Student: What is the starting design, and how does it sit on its target?
The target is a bacterial DUF427 domain-containing protein: MKINYDDHVLADSDRTVIVENNHYFPREDVDMEHLVKSDTQYTCPWKGAATYYSVKYGDKIMKDAAWSYEEPKEKAKHIAGHLAFDRKLI
The binder is a nanobody, numbered sequentially along its chain: QVQLVESGGGSVQPGGSLRLSCVVSGYTSNILSVGWFRQVPGKGLEWVSGIDWYNGYPYYADSVKGRFTISQDNAKNTVYLQMNSLKPEDTAMYYCAAYVSIGGGGRGKFYWGKGTQVTVSS

Structure prediction before any mutation:
Amino acid sequence: MKINYDDHVLADSDRTVIVENNHYFPREDVDMEHLVKSDTQYTCPWKGAATYYSVKYGDKIMKDAAWSYEEPKEKAKHIAGHLAFDRKLI
Amino acid sequence: QVQLVESGGGSVQPGGSLRLSCVVSGYTSNILSVGWFRQVPGKGLEWVSGIDWYNGYPYYADSVKGRFTISQDNAKNTVYLQMNSLKPEDTAMYYCAAYVSIGGGGRGKFYWGKGTQVTVSS
């Protein structure tokens, strides 16, 4: 699966994990250089606290277009550190 | 909105089995997952098990792995929790909960049933 922003590849992986209808990409398959950590707060009761990232490419920013569970609860341990992307990028 | 009706609770001796059912109705198109929480009076909610609504993948708390099995019947919009090898510490009010999408960013909100009591005692 490949995630683009304009003509830039943000993520490309054949090893995504699907959880709750979202593809979670291994972090090594994601262009982290164009992701900027956000101060957005959200906690899923069974996955844990989500870390949000905005996509920054050139002078454009797409706020909170990606998220990750860095220290997930038990249910989500298999996607720890993986990134999912907003449907607008898919 | 989404409505959840639990059934199948009751009293059982240690080592016994019970099967809980959760019938999901109303507006179901945005459900991400359905699961079970439990609560002993005076304590907080404990997550027990959940099932991915999209692909049917089951998840379990460590305290119930190997003893409980969650499943779904897509045709009936029903989620089941088969509870085997029950222990006194499994005694609680069991709540079915649906995790429903509230927009982008993978965010959701829980809708809760009224609960069904499970009592494990001699």
């Amino acid at each position: 699966m490949k995630i683009n922003y304009d003509d830039h590849v943000l993520a490309d992986s054949d090893r995504t994990v699907i959880v709750e209808n979202n593809h979670y990409f291994p972090r090594e398959d994601v262009d982290m250089e164009h992701l900027v950590k956000s101060d957005t707060q959200y906690t899923c009761p069974w996955k844990g606290a989500a870390t949000y990232y905005s996509v920054k490419y050139g002078d454009k920013i797409m706020k909170d277009a990606a998220w990750s569970y860095e220290e997930p609860k038990e249910k989500a341990k298999h996607i720890a550190g993986h990134l999912a992307f907003d449907r607008k990028l898919i | 909105q989404v409505q959840l009706v639990e059934s199948g609770g009751g009293s059982v001796q240690p080592g016994g089995s019970l099967r809980l059912s959760c019938v999901v109705s109303g507006y179901t198109s945005n459900i991400l997952s359905v699961g079970w929480f439990r609560q002993v009076p005076g304590k907080g909610l404990e997550w027990v098990s959940g099932i991915d609504w999209y692909n049917g993948y089951p998840y379990y708390a460590d305290s119930v792995k190997g003893r409980f099995t969650i499943s779904q019947d897509n045709a009936k919009n029903t989620v089941y929790l088969q509870m085997n090898s029950l222990k006194p510490e499994d005694t609680a009010m069991y709540y079915c909960a649906a995790y429903v999408s509230i927009g982008g960013g993978g965010r959701g909100k829980f809708y809760w049933g009224k609960g069904t009591q499970v009592t494990v005692s001699s």

Tutor: It has no reliably predicted position on the target. All the structures and binding effects we discuss are computed, not measured.

Student: What does the mutation Y59F do, in the binder's CDR2, with no pose to assign contacts from?

Tutor: Computed binding goes up, and this variant becomes the reference. F59 rests against target K75 and H78. Removing the hydroxyl may spare the cost of burying a polar group.

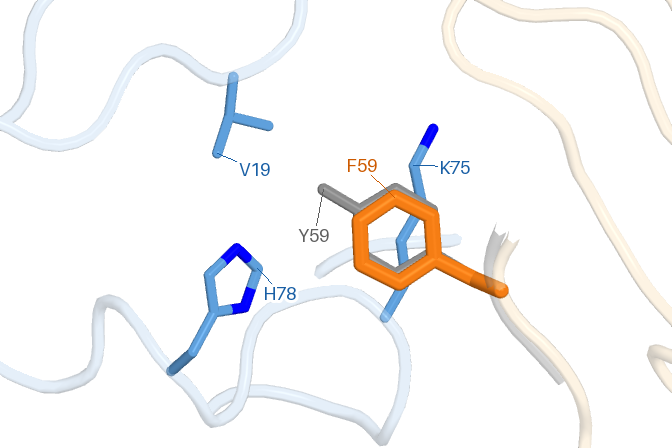
Y59F near target V19, K75 and H78, with the old side chain gray, the new one orange and target residues blue. Only one of the repeated predictions is pictured each time, with dashes for its possible hydrogen bonds; only those that persist from model to model count as bonds in the text.

Student: And G106W in CDR3? The glycine just grazes target Y42, W67 and Y69.

Tutor: Computed binding drops sharply, and the pose becomes uncertain. There is probably no room for an indole, or the loop needs glycine's flexibility.

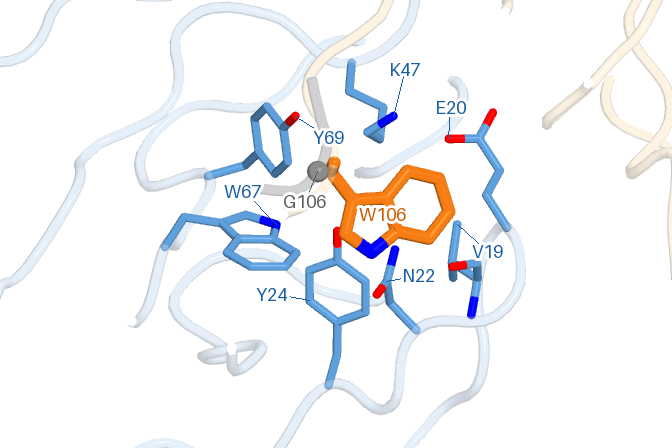
G106W, laid onto the reference pose, near target E20, W67 and Y69.

Student: What about I31V+Y99K? I31 in CDR1 makes no lasting contact, while Y99 in CDR3 lies against target E20, C44 and W46 and hydrogen-bonds to Y42.

Tutor: Computed binding goes down, with no dependable pose. Losing that well-connected ring is the likelier cause, though the mutations aren't separated.

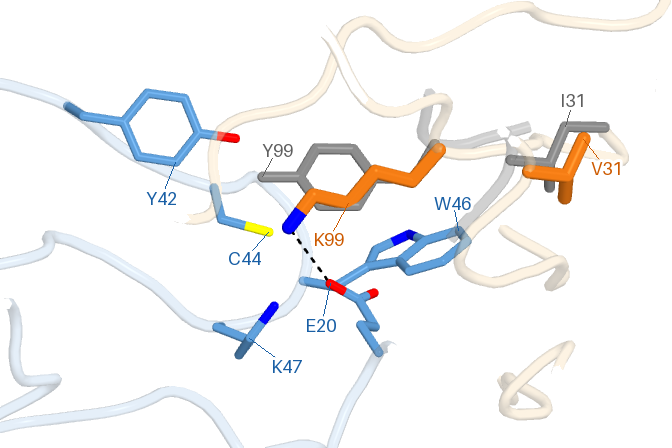
Y99K and I31V, with target E20, Y42, C44 and W46.

Student: F110 in CDR3 leans on target P45 and W46. How does F110L fare?

Tutor: Computed binding holds about level, so the reference stays. Leucine keeps both contacts, suggesting that aromaticity is dispensable here. Elsewhere, binder Y99 gains target P45, and binder R107 loses a hydrogen bond to target Y52.

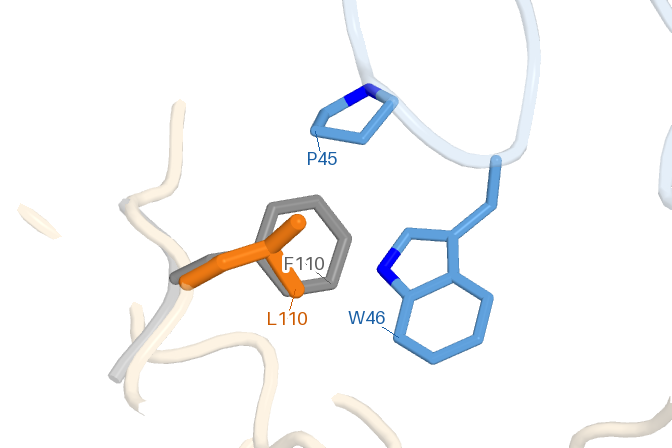
F110L beside target P45 and W46.

Student: And G105S+F110L, where the backbone of G105, also in CDR3, hydrogen-bonds to target Y52?

Tutor: Computed binding rises, and both mutations enter the reference. S105 keeps that bond, L110 touches only P45, and binder G104 gains a backbone-to-backbone hydrogen bond with target R87. Binder S33, W47 and K65 lose contacts with target E74 or K75. Since F110L alone is neutral, serine probably drives the gain, perhaps by steadying the loop.

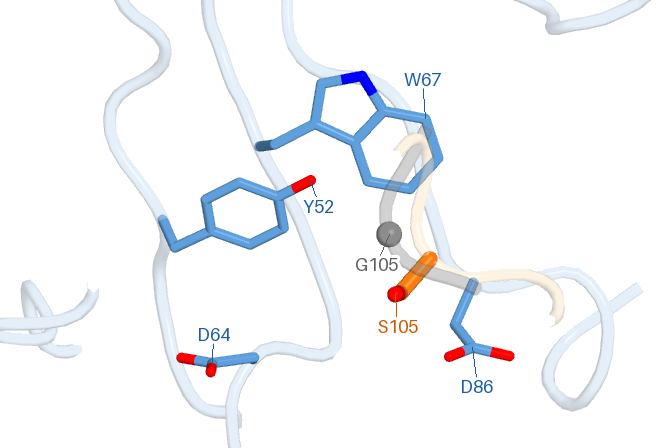
G105S near target Y52, W67 and D86.

Student: What of F59L+R107Y? F59 now sits on target W46 and K75. R107 in CDR3 lies along target Y42 and Y52 and forms a salt bridge with D64.

Tutor: Computed binding falls steeply, leaving no trustworthy pose. Tyrosine cannot make that salt bridge, which may matter, but the leucine could contribute too.

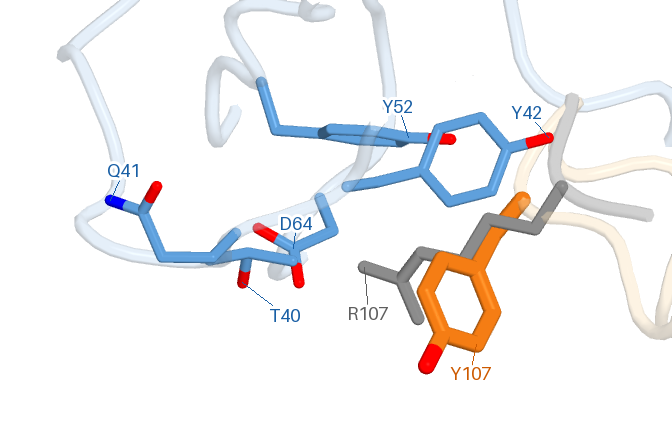
R107Y among target Y42, Y52 and D64.

Student: Suppose F59V alone changes the residue touching target W46 and K75?

Tutor: Computed binding is essentially unchanged, and we keep F59. Valine reaches both partners, so a smaller nonpolar group seems sufficient.

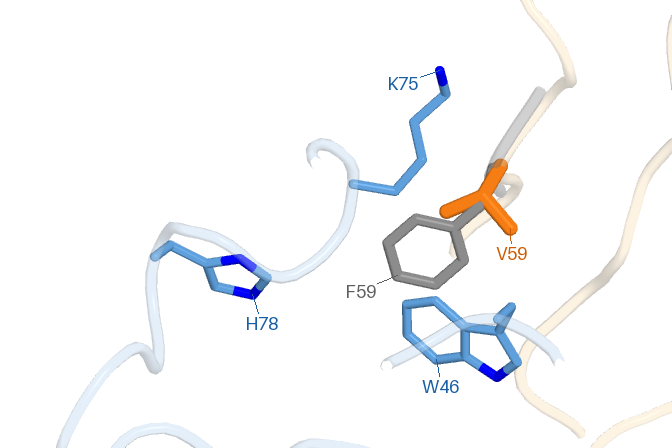
F59V with target W46, K75 and H78.

Student: L32 in CDR1 presses against target E20. What does L32I do?

Tutor: It sends computed binding far down, and the pose is no longer reliable. Branching closer to the backbone may disturb the loop, but the contacts alone don't explain so large an effect.

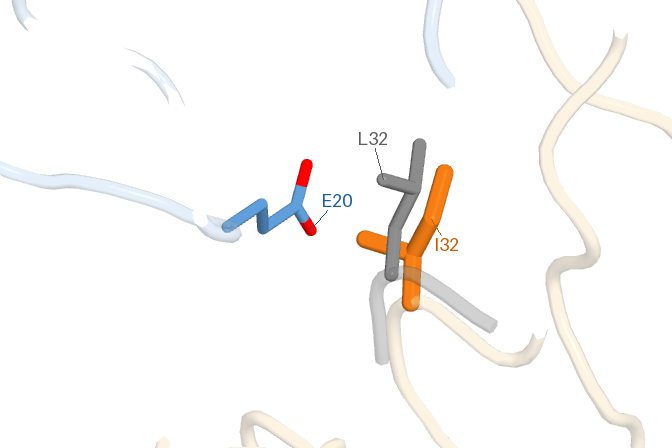
L32I beside target E20.

Student: And S33N+G106Y? S33 in CDR1 touches and hydrogen-bonds to target E20, while G106 brushes Y42, Y52, W67 and Y69.

Tutor: Computed binding goes down heavily, with no settled pose. A ring at 106 could crowd the target, as tryptophan may, so asparagine's own effect is unknown.

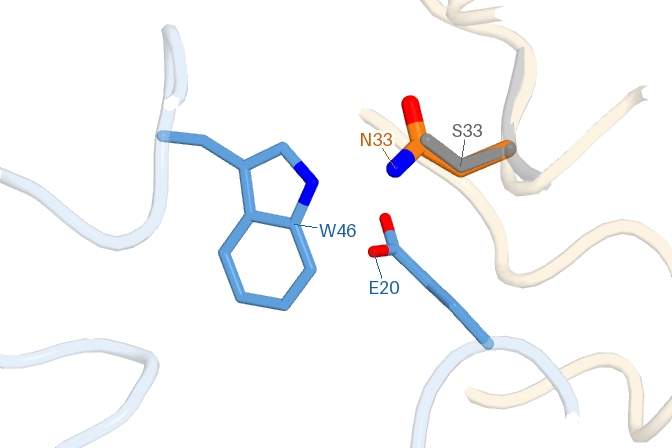
S33N, laid onto the reference pose, with target E20 and W46.

Student: How about F59Y+R107H? F59 contacts target W46 and K75, and R107 contacts Y42, Y52 and D64.

Tutor: There is a large fall in computed binding, and no clear placement. The hydroxyl returns at 59, while histidine is shorter than arginine and mostly uncharged. Either could hurt.

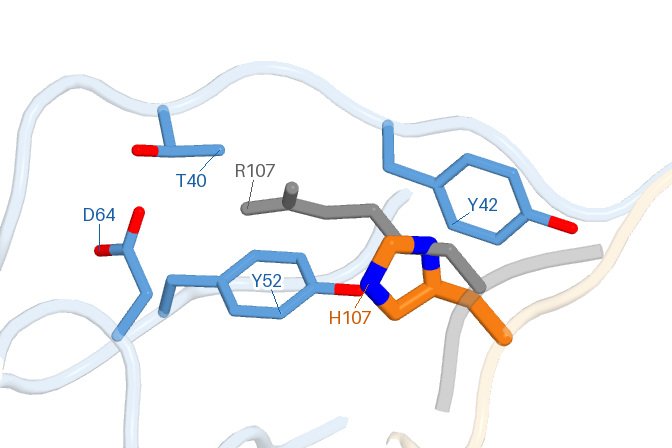
R107H near target Y42, Y52 and D64.

Student: L110 rests on target P45. What happens with L110W?

Tutor: Computed binding plunges, and the pose becomes doubtful. Phenylalanine and leucine both fit here, so tryptophan is probably too bulky.

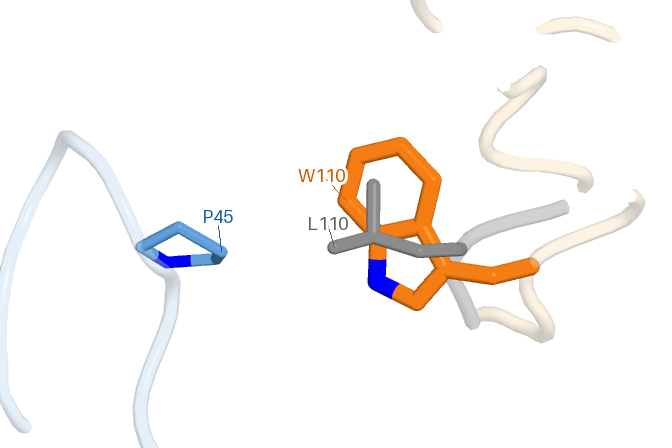
L110W beside target P45.

Student: Consider G103K+R107K in CDR3. G103 has no stable contact, and R107 has target Y42, Y52 and the D64 salt bridge.

Tutor: Computed binding goes up, making this the reference. K103 lightly touches target D86. K107 still lies on both tyrosines and hydrogen-bonds to Y52 through its backbone, without the salt bridge. That bridge thus seems optional, though neither mutation can take sole credit.

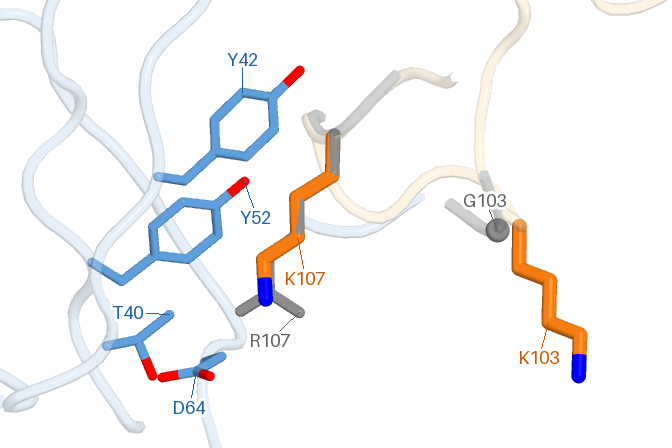
R107K and G103K, with target Y42, Y52 and D64.

Student: And S33Y+Y54W? S33 hydrogen-bonds to target E20, and Y54 in CDR2 rests on N21.

Tutor: Down goes computed binding, by a wide margin, with no credible pose. Both side chains grow, so crowding around E20 and N21 is plausible.

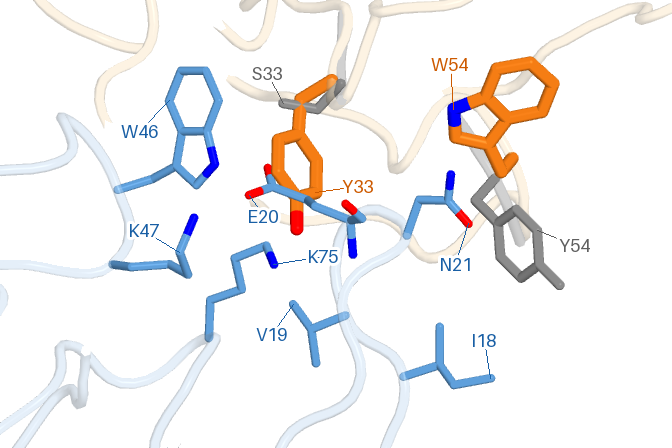
S33Y and Y54W, laid onto the reference pose, near target E20, N21 and W46.

Student: What about F59Y+Y99R+S105G+K107R? F59 touches target W46 and K75; Y99 touches E20, Y42, C44, P45 and W46; S105 bonds to Y52; and K107 lies on Y42 and Y52.

Tutor: Computed binding drops a long way, and no firm pose emerges. Three mutations undo accepted changes and the other removes a central ring, so blame can't be apportioned.

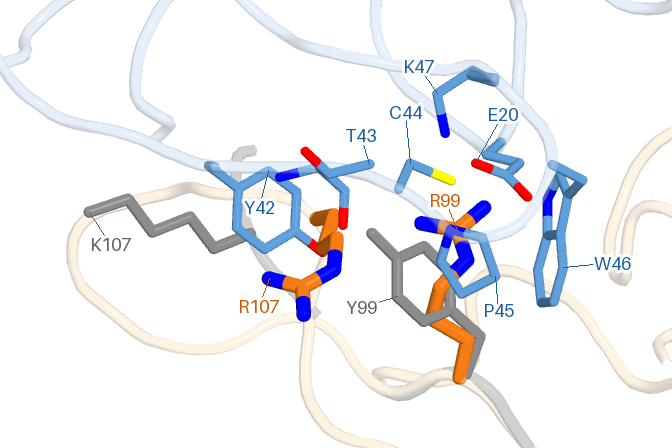
Y99R and K107R, laid onto the reference pose, with target E20, Y42, P45 and W46.

Student: And S33L+S105G, at the residues hydrogen-bonding to target E20 and Y52, respectively?

Tutor: Computed binding goes down markedly, without a convincing pose. Leucine has no hydroxyl to offer E20, and glycine may loosen CDR3.

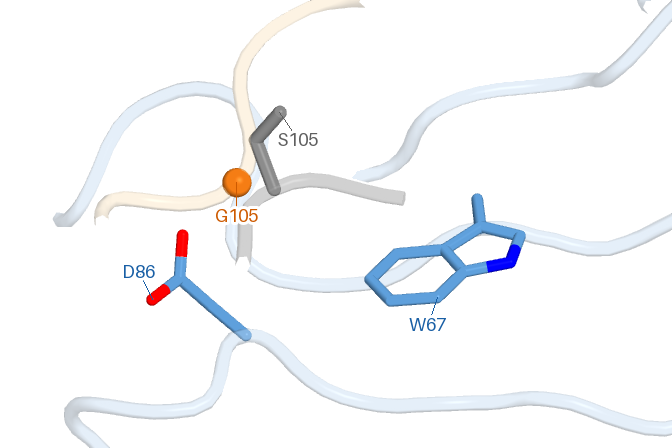
S105G, laid onto the reference pose, near target W67 and D86.

Student: How does S33T+V34I+Y57I+K109E do? S33 bonds to target E20, while V34 in CDR1, Y57 in CDR2 and K109 in CDR3 have no consistent target contacts.

Tutor: Computed binding climbs, and all four join the reference. T33 keeps the E20 bond and adds contact with target W46, plausibly through its methyl group. The others still make no lasting contact, but indirect contributions remain possible.

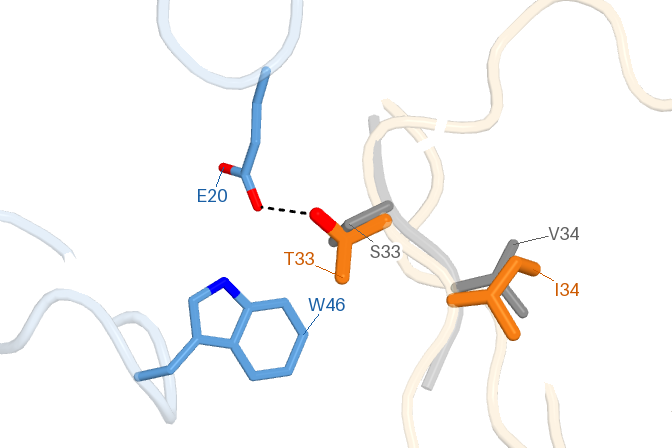
S33T and V34I, with target E20 and W46.

Student: What about L32I+S105R? L32 leans on target E20, and the S105 backbone bonds to Y52.

Tutor: The variant takes computed binding far down and has no reliable pose. L32I alone already does that, so we learn little about arginine.

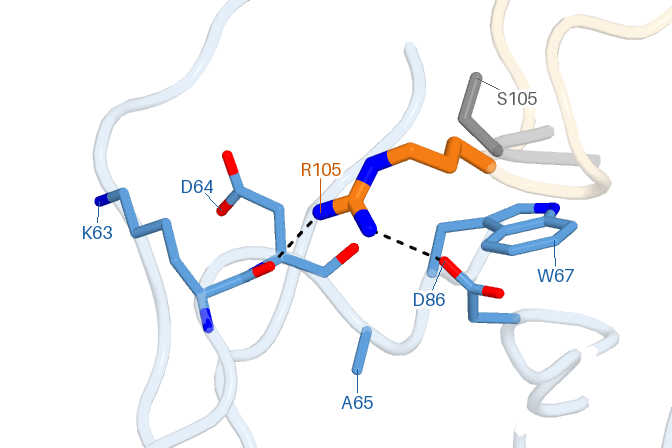
S105R near target D64, W67 and D86.

Student: And Y54W+N55M in CDR2? Y54 contacts target N21, and N55 skims I18.

Tutor: Computed binding sinks considerably, and the placement is uncertain. Both variants containing Y54W fare badly, hinting that the larger ring fits poorly, although it never appears alone.

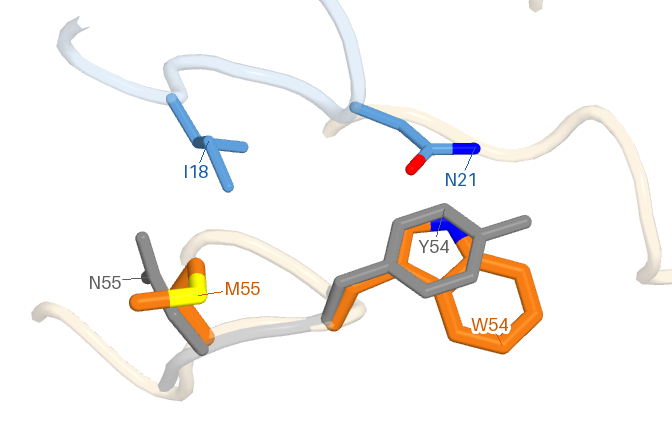
Y54W and N55M beside target I18 and N21.

Student: Which design comes out best overall?

Tutor: The one carrying S33T+V34I+Y57I+Y59F+G103K+G105S+R107K+K109E+F110L. Its computed binding is far above the start's, and its interface is confidently predicted.
Its sequence is: QVQLVESGGGSVQPGGSLRLSCVVSGYTSNILTIGWFRQVPGKGLEWVSGIDWYNGIPFYADSVKGRFTISQDNAKNTVYLQMNSLKPEDTAMYYCAAYVSIKGSGKGELYWGKGTQVTVSS

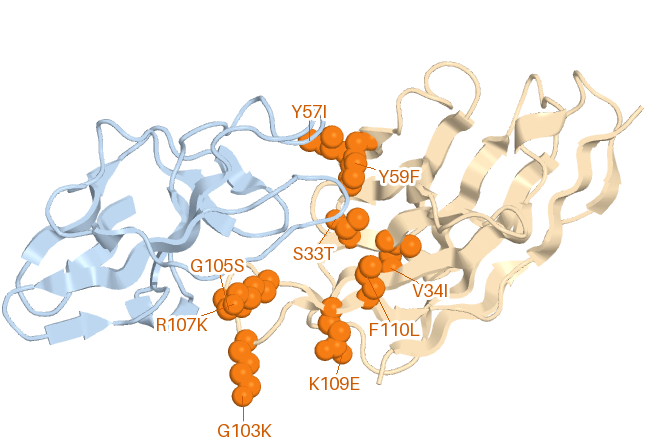
The whole final complex, with the target pale blue, the binder pale orange and side chains that differ from the start as orange spheres.

Student: What does this target want from a binder?

Tutor: The predictions favor nonpolar cover for the target's P45 and W46 loop. Binder framework F37 touches both, while binder W47, T33, F59 and Y99 also meet W46. Position 59 takes phenylalanine or valine, and tyrosine at 99 adds a hydrogen bond to target Y42.

Around target E20, they favor leucine at 32 and a small hydroxyl side chain at 33. Binder D52 hydrogen-bonds to the E20 backbone, and binder Y54 covers target N21.

In CDR3, the backbones of G104, S105 and G108 bond to target R87, Y52 and Y42, respectively. The predictions favor serine at 105, glycine at 106, and a long, positive side chain at 107 lying across the target's two tyrosines.

They disfavor tryptophan at 106 or 110, isoleucine at 32 and tyrosine at 59. With less certainty, because the mutations come in combinations, they also argue against larger residues at 33 or 54, rings at 107 and positive residues at 99.